Scientist: The target is a DUF1876 domain-containing protein from Tsukamurella, with this sequence: MNDHLRMDLDPITTYRNLDGSVERWWSARTLTHRQVTIETTIKTLNNKAGDISAADVELLVTDQKSPRRIGIPIAVLDSVIAALTTARDDARAVISTDPGVE

The starting minibinder is: SFKRKYRKILELSEEIKRDLVKFIEPDDGDSEDVKAAKARIAELIDEFLKSQIQLSRLKLKQGKPLEEAKREFREEKRKLVRKIKRILRRARQ

Backbone model:
């Protein structure tokens, strides 16, 4: 399994915005629990001149008809991972000693 | 196959985009409020299409029949059209 996807791979989706900018999604990893799906992708934005102007890890969360999308800039990704790890550990400490609760 | 079904969703999205952009065509008589409303609607169109394309891709990956996914996409388009009409009506008042 390749943990780092190279940008020379084919995108999953390409979308041209009305302002002329182009968004591309790459590399999807999907987790489903019950009826909730969480998908992570790499999203790039090219301005209308063709330059890459943003790169995010995008979370798509859906349990309904309308998905919620959140872009996490790569520059802050390590901080977000650390915060989520801490929250996981705190939640485990609060909720239960029963391993099956998770 | 999934690739063929997803291509059909992308074709539907292009059809829907062509239809929706008719609401934001510039008009010589547009007030500044209507121009601002059309700019807001352009953003809504892009966000709607990106969200629906991704949702439809996931529905197909999870086994939903293509025609059911298309029907749901069109249903959401009708809801957006009603919202667009309300925005334009209010801008013209």
């Amino acid at each position: 399994m390749n943990d780092h996807l190279r940008m020379d791979l084919d995108p999953i989706t390409t979308y041209r915005n009305l302002d002329g900018s182009v968004e591309r999604w790459w590399s999807a990893r999907t987790l489903t629990h019950r009826q909730v799906t969480i998908e992570t992708t790499i999203k790039t934005l090219n301005n209308k001149a063709g330059d890459i102007s943003a790169a995010d890890v995008e979370l798509l969360v859906t349990d309904q008809k309308s998905p919620r999308r959140i872009g996490i800039p790569i520059a802050v990704l390590d901080s977000v991972i650390a915060a989520l790890t801490t929250a996981r550990d705190d939640a485990r400490a609060v909720i239960s000693t029963d391993p099956g609760v998770e | 196959s999934f690739k063929r079904k997803y291509r059909k969703i992308l074709e539907l999205s292009e059809e829907i985009k062509r239809d929706l952009v008719k609401f934001i065509e510039p008009d010589d008589g547009d007030s500044e409020d209507v121009k601002a409303a059309k700019a807001r609607i352009a953003e809504l169109i892009d966000e709607f299409l990106k969200s629906q394309i991704q949702l439809s891709r996931l529905k197909l990956k999870q086994g939903k029949p293509l025609e059911e996914a298309k029907r749901e996409f069109r249903e959401e388009k009708r809801k957006l059209v009603r919202k667009i009409k309300r925005i334009l009506r209010r801008a013209r008042q």

Colleague: Every structure here, and every gain, loss or tie in binding, is a computational estimate rather than a measurement.

Scientist: The binder's Asp46, on helix 2, hydrogen-bonds to the target's Tyr15 and Leu18 backbone, and lies against Asn17. Judge D46S: does binding drop?

Colleague: Yes, predicted binding drops sharply. Serine only grazes Tyr15 and Asn17, and the binder's Lys17 and Ile45 leave the target's Leu18. Serine probably cannot reach aspartate's partners. The starting design remains the template, our best so far.

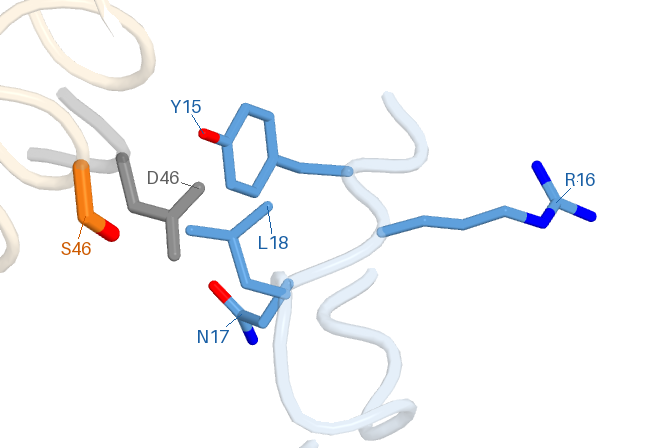
D46S beside the target's Tyr15, Asn17 and Leu18, with the old side chain gray, the new one orange and target residues blue. Each close-up shows one of several predicted models, with close polar atoms joined by dashes; the description keeps to bonds found in a majority of the models.

Scientist: Would D46R, replacing that same aspartate, outcompete the template?

Colleague: No, it is predicted to lose badly. No reliable bound arrangement emerges. Long, positive arginine presumably suits neither the space nor aspartate's hydrogen-bond partners.

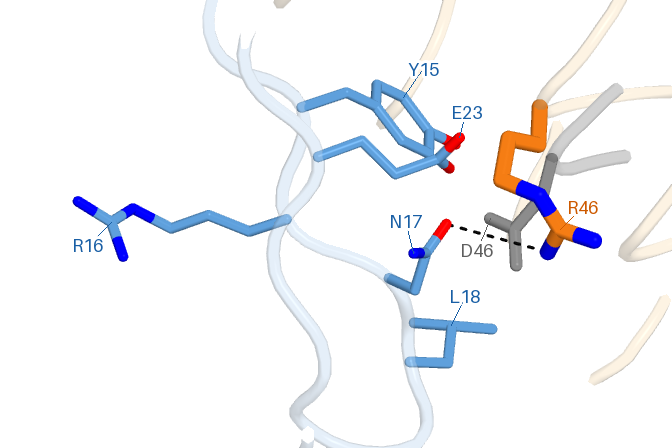
D46R with the target's Tyr15, Asn17, Leu18 and Glu23.

Scientist: The binder's Ser51 touches the target's Pro67 and hydrogen-bonds to Arg69. Would S51T bind less well?

Colleague: No, it is predicted to bind better, and becomes the template. Threonine keeps those contacts and also rests against Arg69, while the binder's Gln54 gains a hydrogen bond to the target's Trp25. The added methyl probably improves packing without sacrificing the hydroxyl.

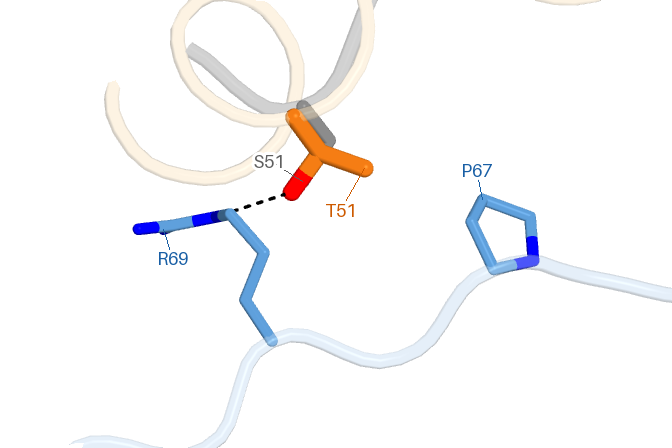
S51T with the target's Pro67 and Arg69.

Scientist: The binder's Val34, on helix 2, has no lasting target contact. Does binding drop with V34E?

Colleague: No, predicted binding holds steady. Glutamate makes no lasting contact either, which likely explains the tie. Valine stays.

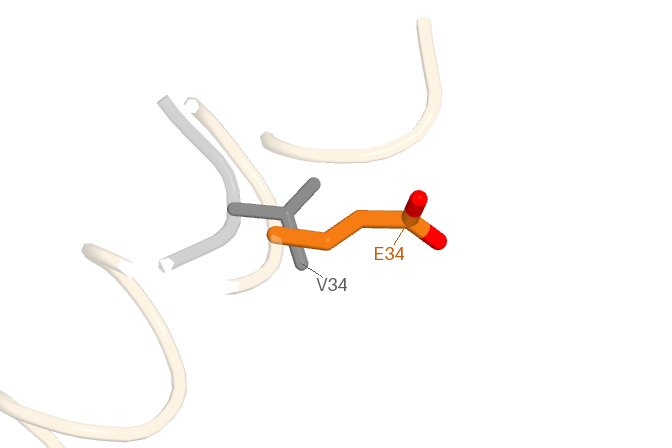
V34E, with no target residue near enough to draw.

Scientist: The binder's Gln54 packs against and hydrogen-bonds to the target's Trp25. Would Q54R outcompete the template?

Colleague: Yes, the prediction says it would. Arginine still lies against Trp25, hydrogen-bonds to Thr13 and forms a salt bridge with Glu39. It may fill this patch of strands better, though the new polar bonds need not be the cause. The template now carries S51T+Q54R.

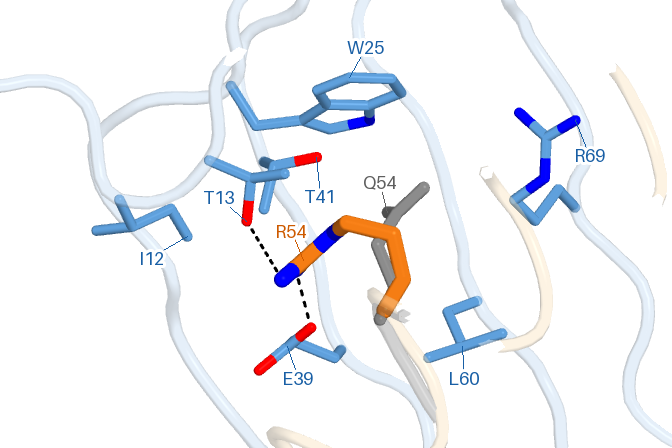
Q54R with the target's Thr13, Trp25 and Glu39.

Scientist: Back to the binder's Asp46, bonded to the target's Tyr15 and Leu18. Would D46E bind less well?

Colleague: Yes, far less well in the prediction, with no dependable placement on the target. The charge is unchanged, so the extra methylene probably puts the carboxylate out of position.

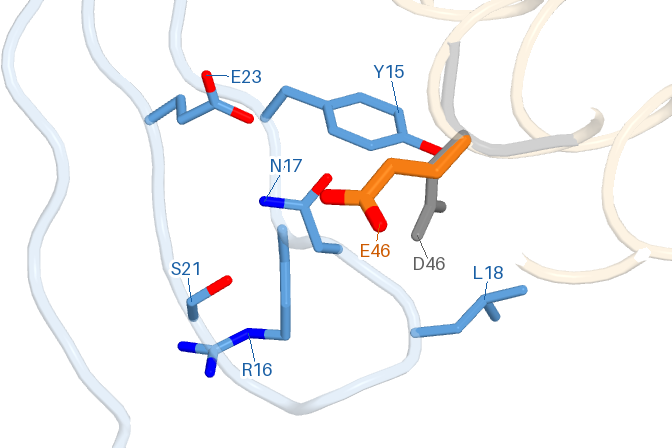
D46E laid onto the earlier design's pose, with the target's Tyr15, Asn17 and Leu18.

Scientist: Judge D46H, replacing the same aspartate: does binding drop?

Colleague: Yes, predicted binding falls, though less steeply. Histidine reproduces aspartate's contacts, but the binder's Lys17 loses the target's Tyr15 and Leu18, and Ile45 also leaves Leu18. The ring may nudge its neighbors away.

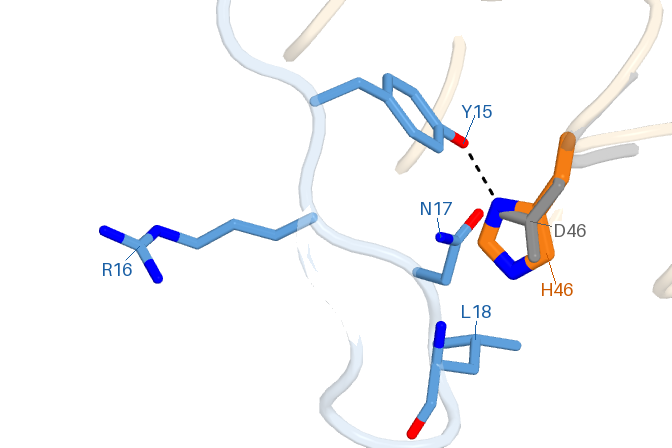
D46H with the target's Tyr15, Asn17 and Leu18.

Scientist: The binder's Leu49, on helix 2, rests on the target's Tyr15. Would L49A outcompete the template?

Colleague: Plausibly not; they are predicted to be evenly matched. Alanine still touches Tyr15, and the binder's Lys17 now packs there too, so leucine's bulk seems dispensable. The template is unchanged.

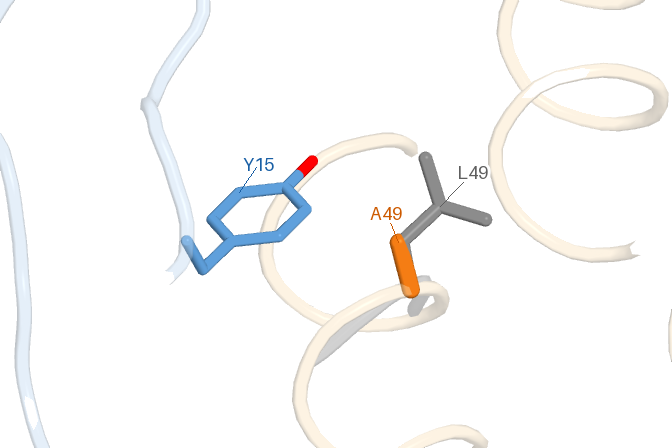
L49A with the target's Tyr15.

Scientist: Would D46T, replacing the aspartate bonded to the target's Tyr15 and Leu18, bind less well?

Colleague: Yes, predicted binding is much weaker. Threonine only brushes Tyr15 and Asn17, and the binder's Lys17 loses Tyr15, Arg16 and Leu18 on the target. Like serine, it probably offers a hydroxyl with too little reach.

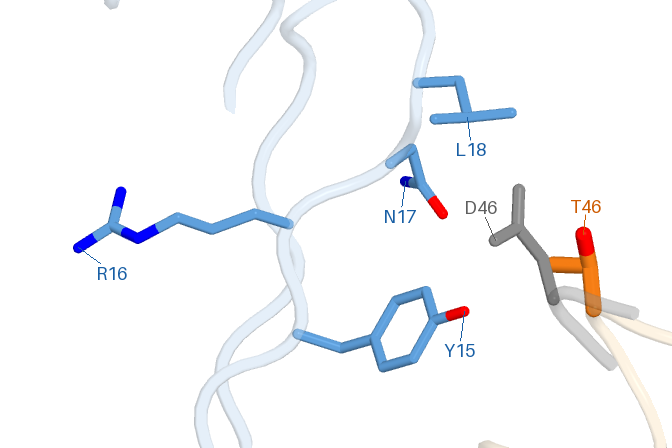
D46T with the target's Tyr15, Arg16, Asn17 and Leu18.

Scientist: The binder's Lys59, on helix 2, has no persistent target contact. Does binding drop with K59L?

Colleague: No, it holds steady in the prediction. Leucine finds no stable partner either, so its hydrophobicity apparently adds nothing. Lysine stays.

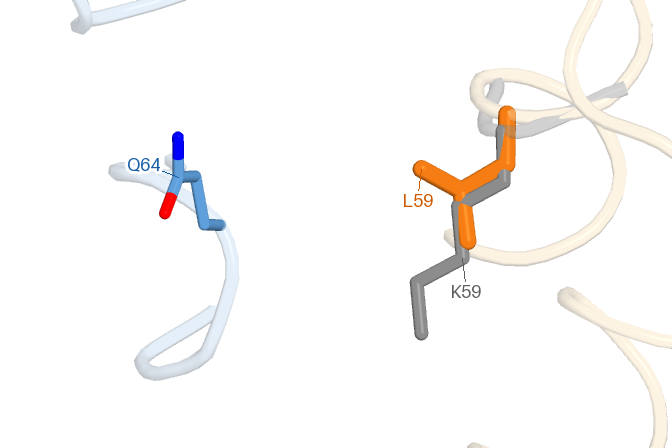
K59L with the target's Gln64.

Scientist: The binder's Arg54 meets the target's Thr13, Trp25 and Glu39. Would R54L outcompete the template?

Colleague: Plausibly not; the prediction is roughly a tie, so arginine stays. Leucine keeps only the Trp25 contact. The salt bridge and hydrogen bond therefore look dispensable, perhaps because hydrophobic packing on the indole ring compensates.

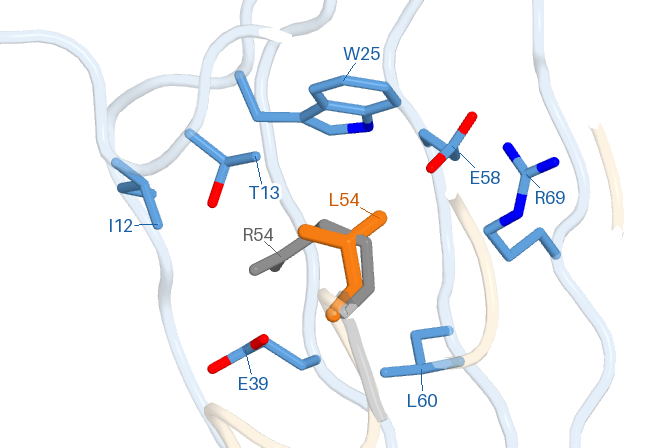
R54L with the target's Thr13, Trp25 and Glu39.

Scientist: The binder's Leu58, further along helix 2, sits against the target's Thr37. Would L58F bind less well?

Colleague: Yes, it is predicted to be weaker. Phenylalanine still touches Thr37, but the binder's Gln62 loses its hydrogen bond to that residue, and Arg54 loses its bond to Thr13. The larger ring may shift the helix against the strands.

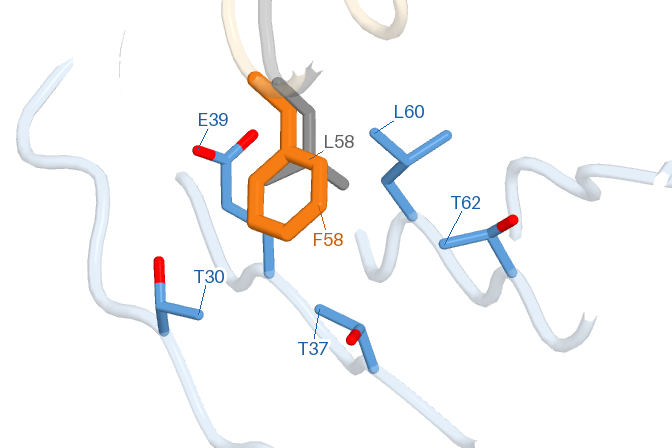
L58F with the target's Thr37, Leu60 and Thr62.

Scientist: The binder's Lys64, in a loop, has no lasting target contact. Judge K64Y: does binding drop?

Colleague: No, computed binding is about the same. Tyrosine also stays unengaged, so this position probably contributes little. The template keeps lysine.

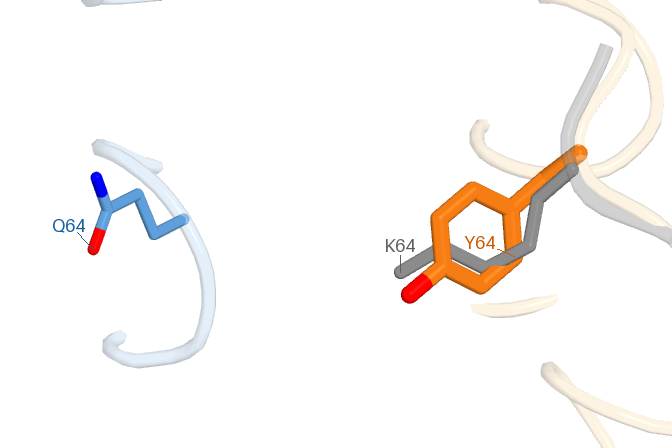
K64Y with the target's Gln64.

Scientist: The binder's Ile24, on helix 1, just skims the target's Leu18. Would I24S outcompete the template?

Colleague: Plausibly not; the predictions are about level. Serine gives up that faint contact, which was presumably worth little. Isoleucine stays.

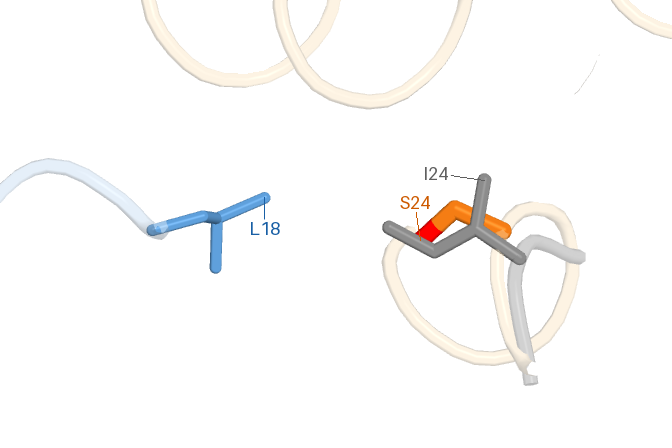
I24S with the target's Leu18.

Scientist: The binder's Lys50 lies against the target's Tyr15 and Trp25, hydrogen-bonds to Asn17 and forms a salt bridge with Glu23, though it is near positive Arg69. Would K50Y bind less well?

Colleague: Yes, the prediction is weaker. Tyrosine keeps the packing, reaches Lys43 and Arg69, and hydrogen-bonds to Glu58, but lacks the salt bridge and the Asn17 bond. The binder's Arg54 trades Thr13 for Thr41, and its Thr51 leaves Pro67. The new contacts apparently cannot repay the lost charge pairing and shifted fit.

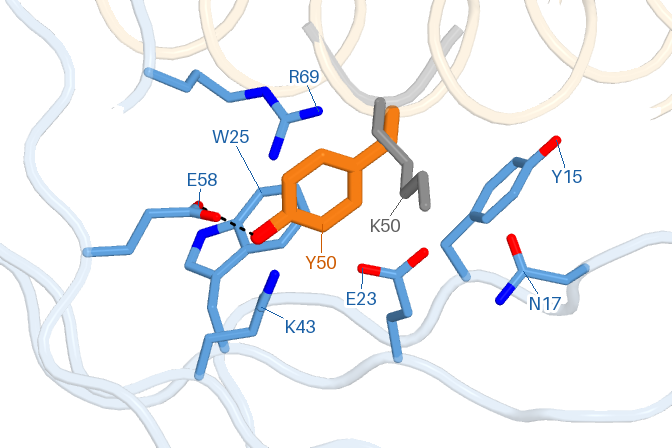
K50Y with the target's Tyr15, Asn17, Glu23, Trp25, Glu58 and Arg69.

Scientist: The binder's Thr51 touches the target's Pro67 and hydrogen-bonds to Arg69. Does binding drop with T51A?

Colleague: Yes, predicted binding drops steeply. Alanine hardly reaches Arg69 and leaves Pro67, while the binder's Arg54 loses Thr13 and pairs with Glu58. The hydroxyl shared by serine and threonine probably helps seat the helix.

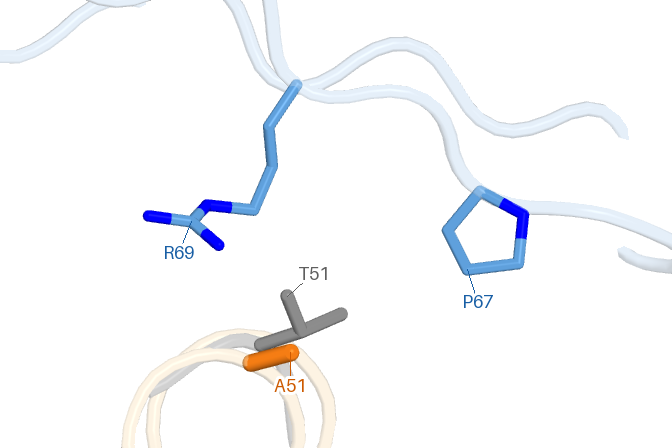
T51A with the target's Pro67 and Arg69.

Scientist: The binder's Lys17, on helix 1, hydrogen-bonds to the target's Tyr15 and Arg16 backbone, and touches Leu18. Would K17F outcompete the template?

Colleague: Plausibly not; they are evenly matched in the prediction, so lysine stays. Phenylalanine keeps only Leu18, which the binder's Val21 and Ile45 no longer touch. The ring may take over their packing, but the contacts don't fully explain the tie.

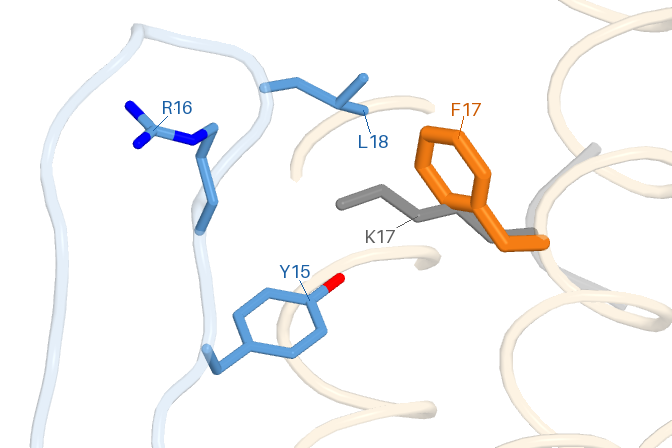
K17F with the target's Tyr15, Arg16 and Leu18.

Scientist: Would D46L, replacing the aspartate bonded to the target's Tyr15 and Leu18, bind less well?

Colleague: Yes, it is predicted to be far weaker, with no trustworthy bound structure. Leucine resembles aspartate in shape but its side chain cannot hydrogen-bond, suggesting that shape alone is insufficient.

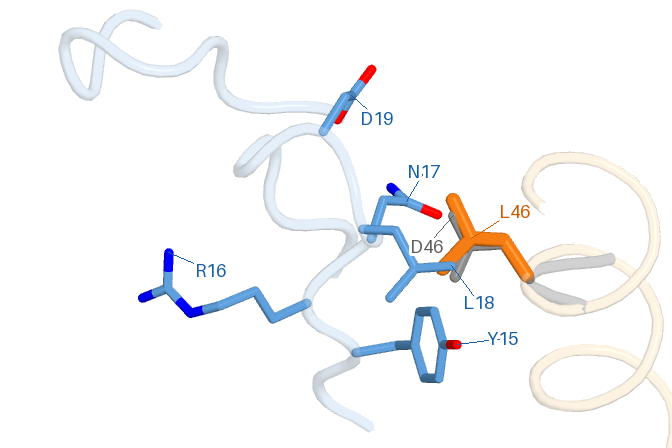
D46L laid onto the earlier design's pose, with the target's Tyr15, Asn17 and Leu18.

Scientist: Consider again the binder's Arg54, against the target's Thr13, Trp25 and Glu39. Judge R54V: does binding drop?

Colleague: Yes, predicted binding drops. Valine retains only Trp25, just as leucine does, so the contacts don't explain the difference. Being shorter and beta-branched, it may cover the ring less well and suit the helix poorly.

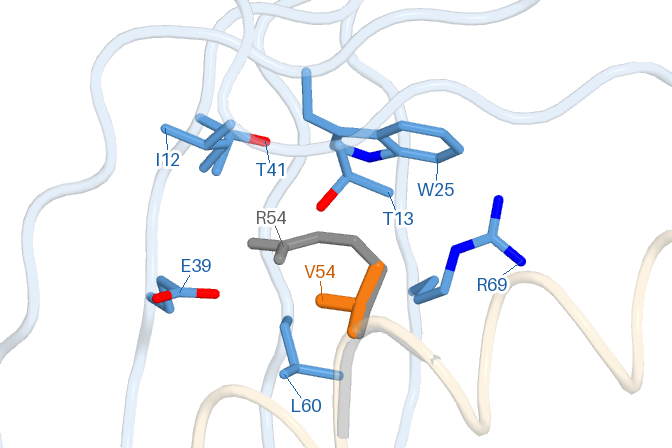
R54V with the target's Thr13, Trp25 and Glu39.

Scientist: Which design comes out best?

Colleague: The S51T+Q54R mutant, which is predicted to bind far better than the starting design, with a confidently modelled interface: SFKRKYRKILELSEEIKRDLVKFIEPDDGDSEDVKAAKARIAELIDEFLKTQIRLSRLKLKQGKPLEEAKREFREEKRKLVRKIKRILRRARQ

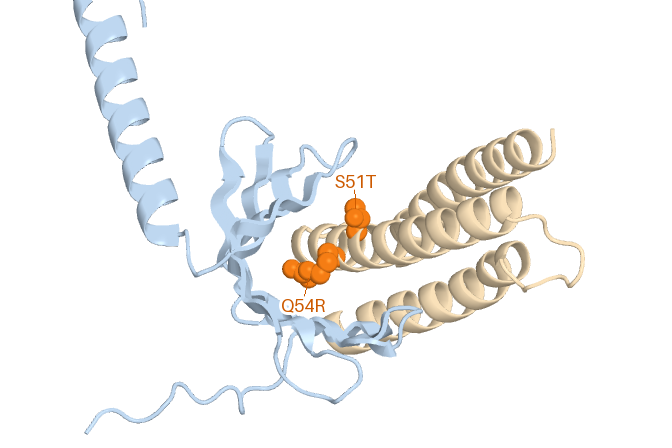
The final complex, with the target pale blue, the binder pale orange and the side chains at positions 51 and 54 as orange spheres.

Scientist: So what does this target want from a binder?

Colleague: The predictions favor helix 2 lying across the target's strands, anchored by the binder's Asp46 at Tyr15 and the Leu18 backbone. That site seems to need precise size and hydrogen bonding together: every replacement tried loses, histidine least.

Binder position 51 favors a small hydroxyl side chain facing the target's Arg69 and Pro67, preferably threonine. Position 50 favors lysine, paired with the target's Glu23, over tyrosine. Position 54 favors arginine or leucine against the target's Trp25, ahead of glutamine or valine, and position 58 favors leucine over phenylalanine beside the target's Thr37.

Binder positions 17, 24, 34, 49, 59 and 64 tolerate the replacements tried, without predicted gain. The predictions argue against altering Asp46, removing the hydroxyl at 51, or placing aromatic rings at 50 or 58, even where a ring touches more of the target.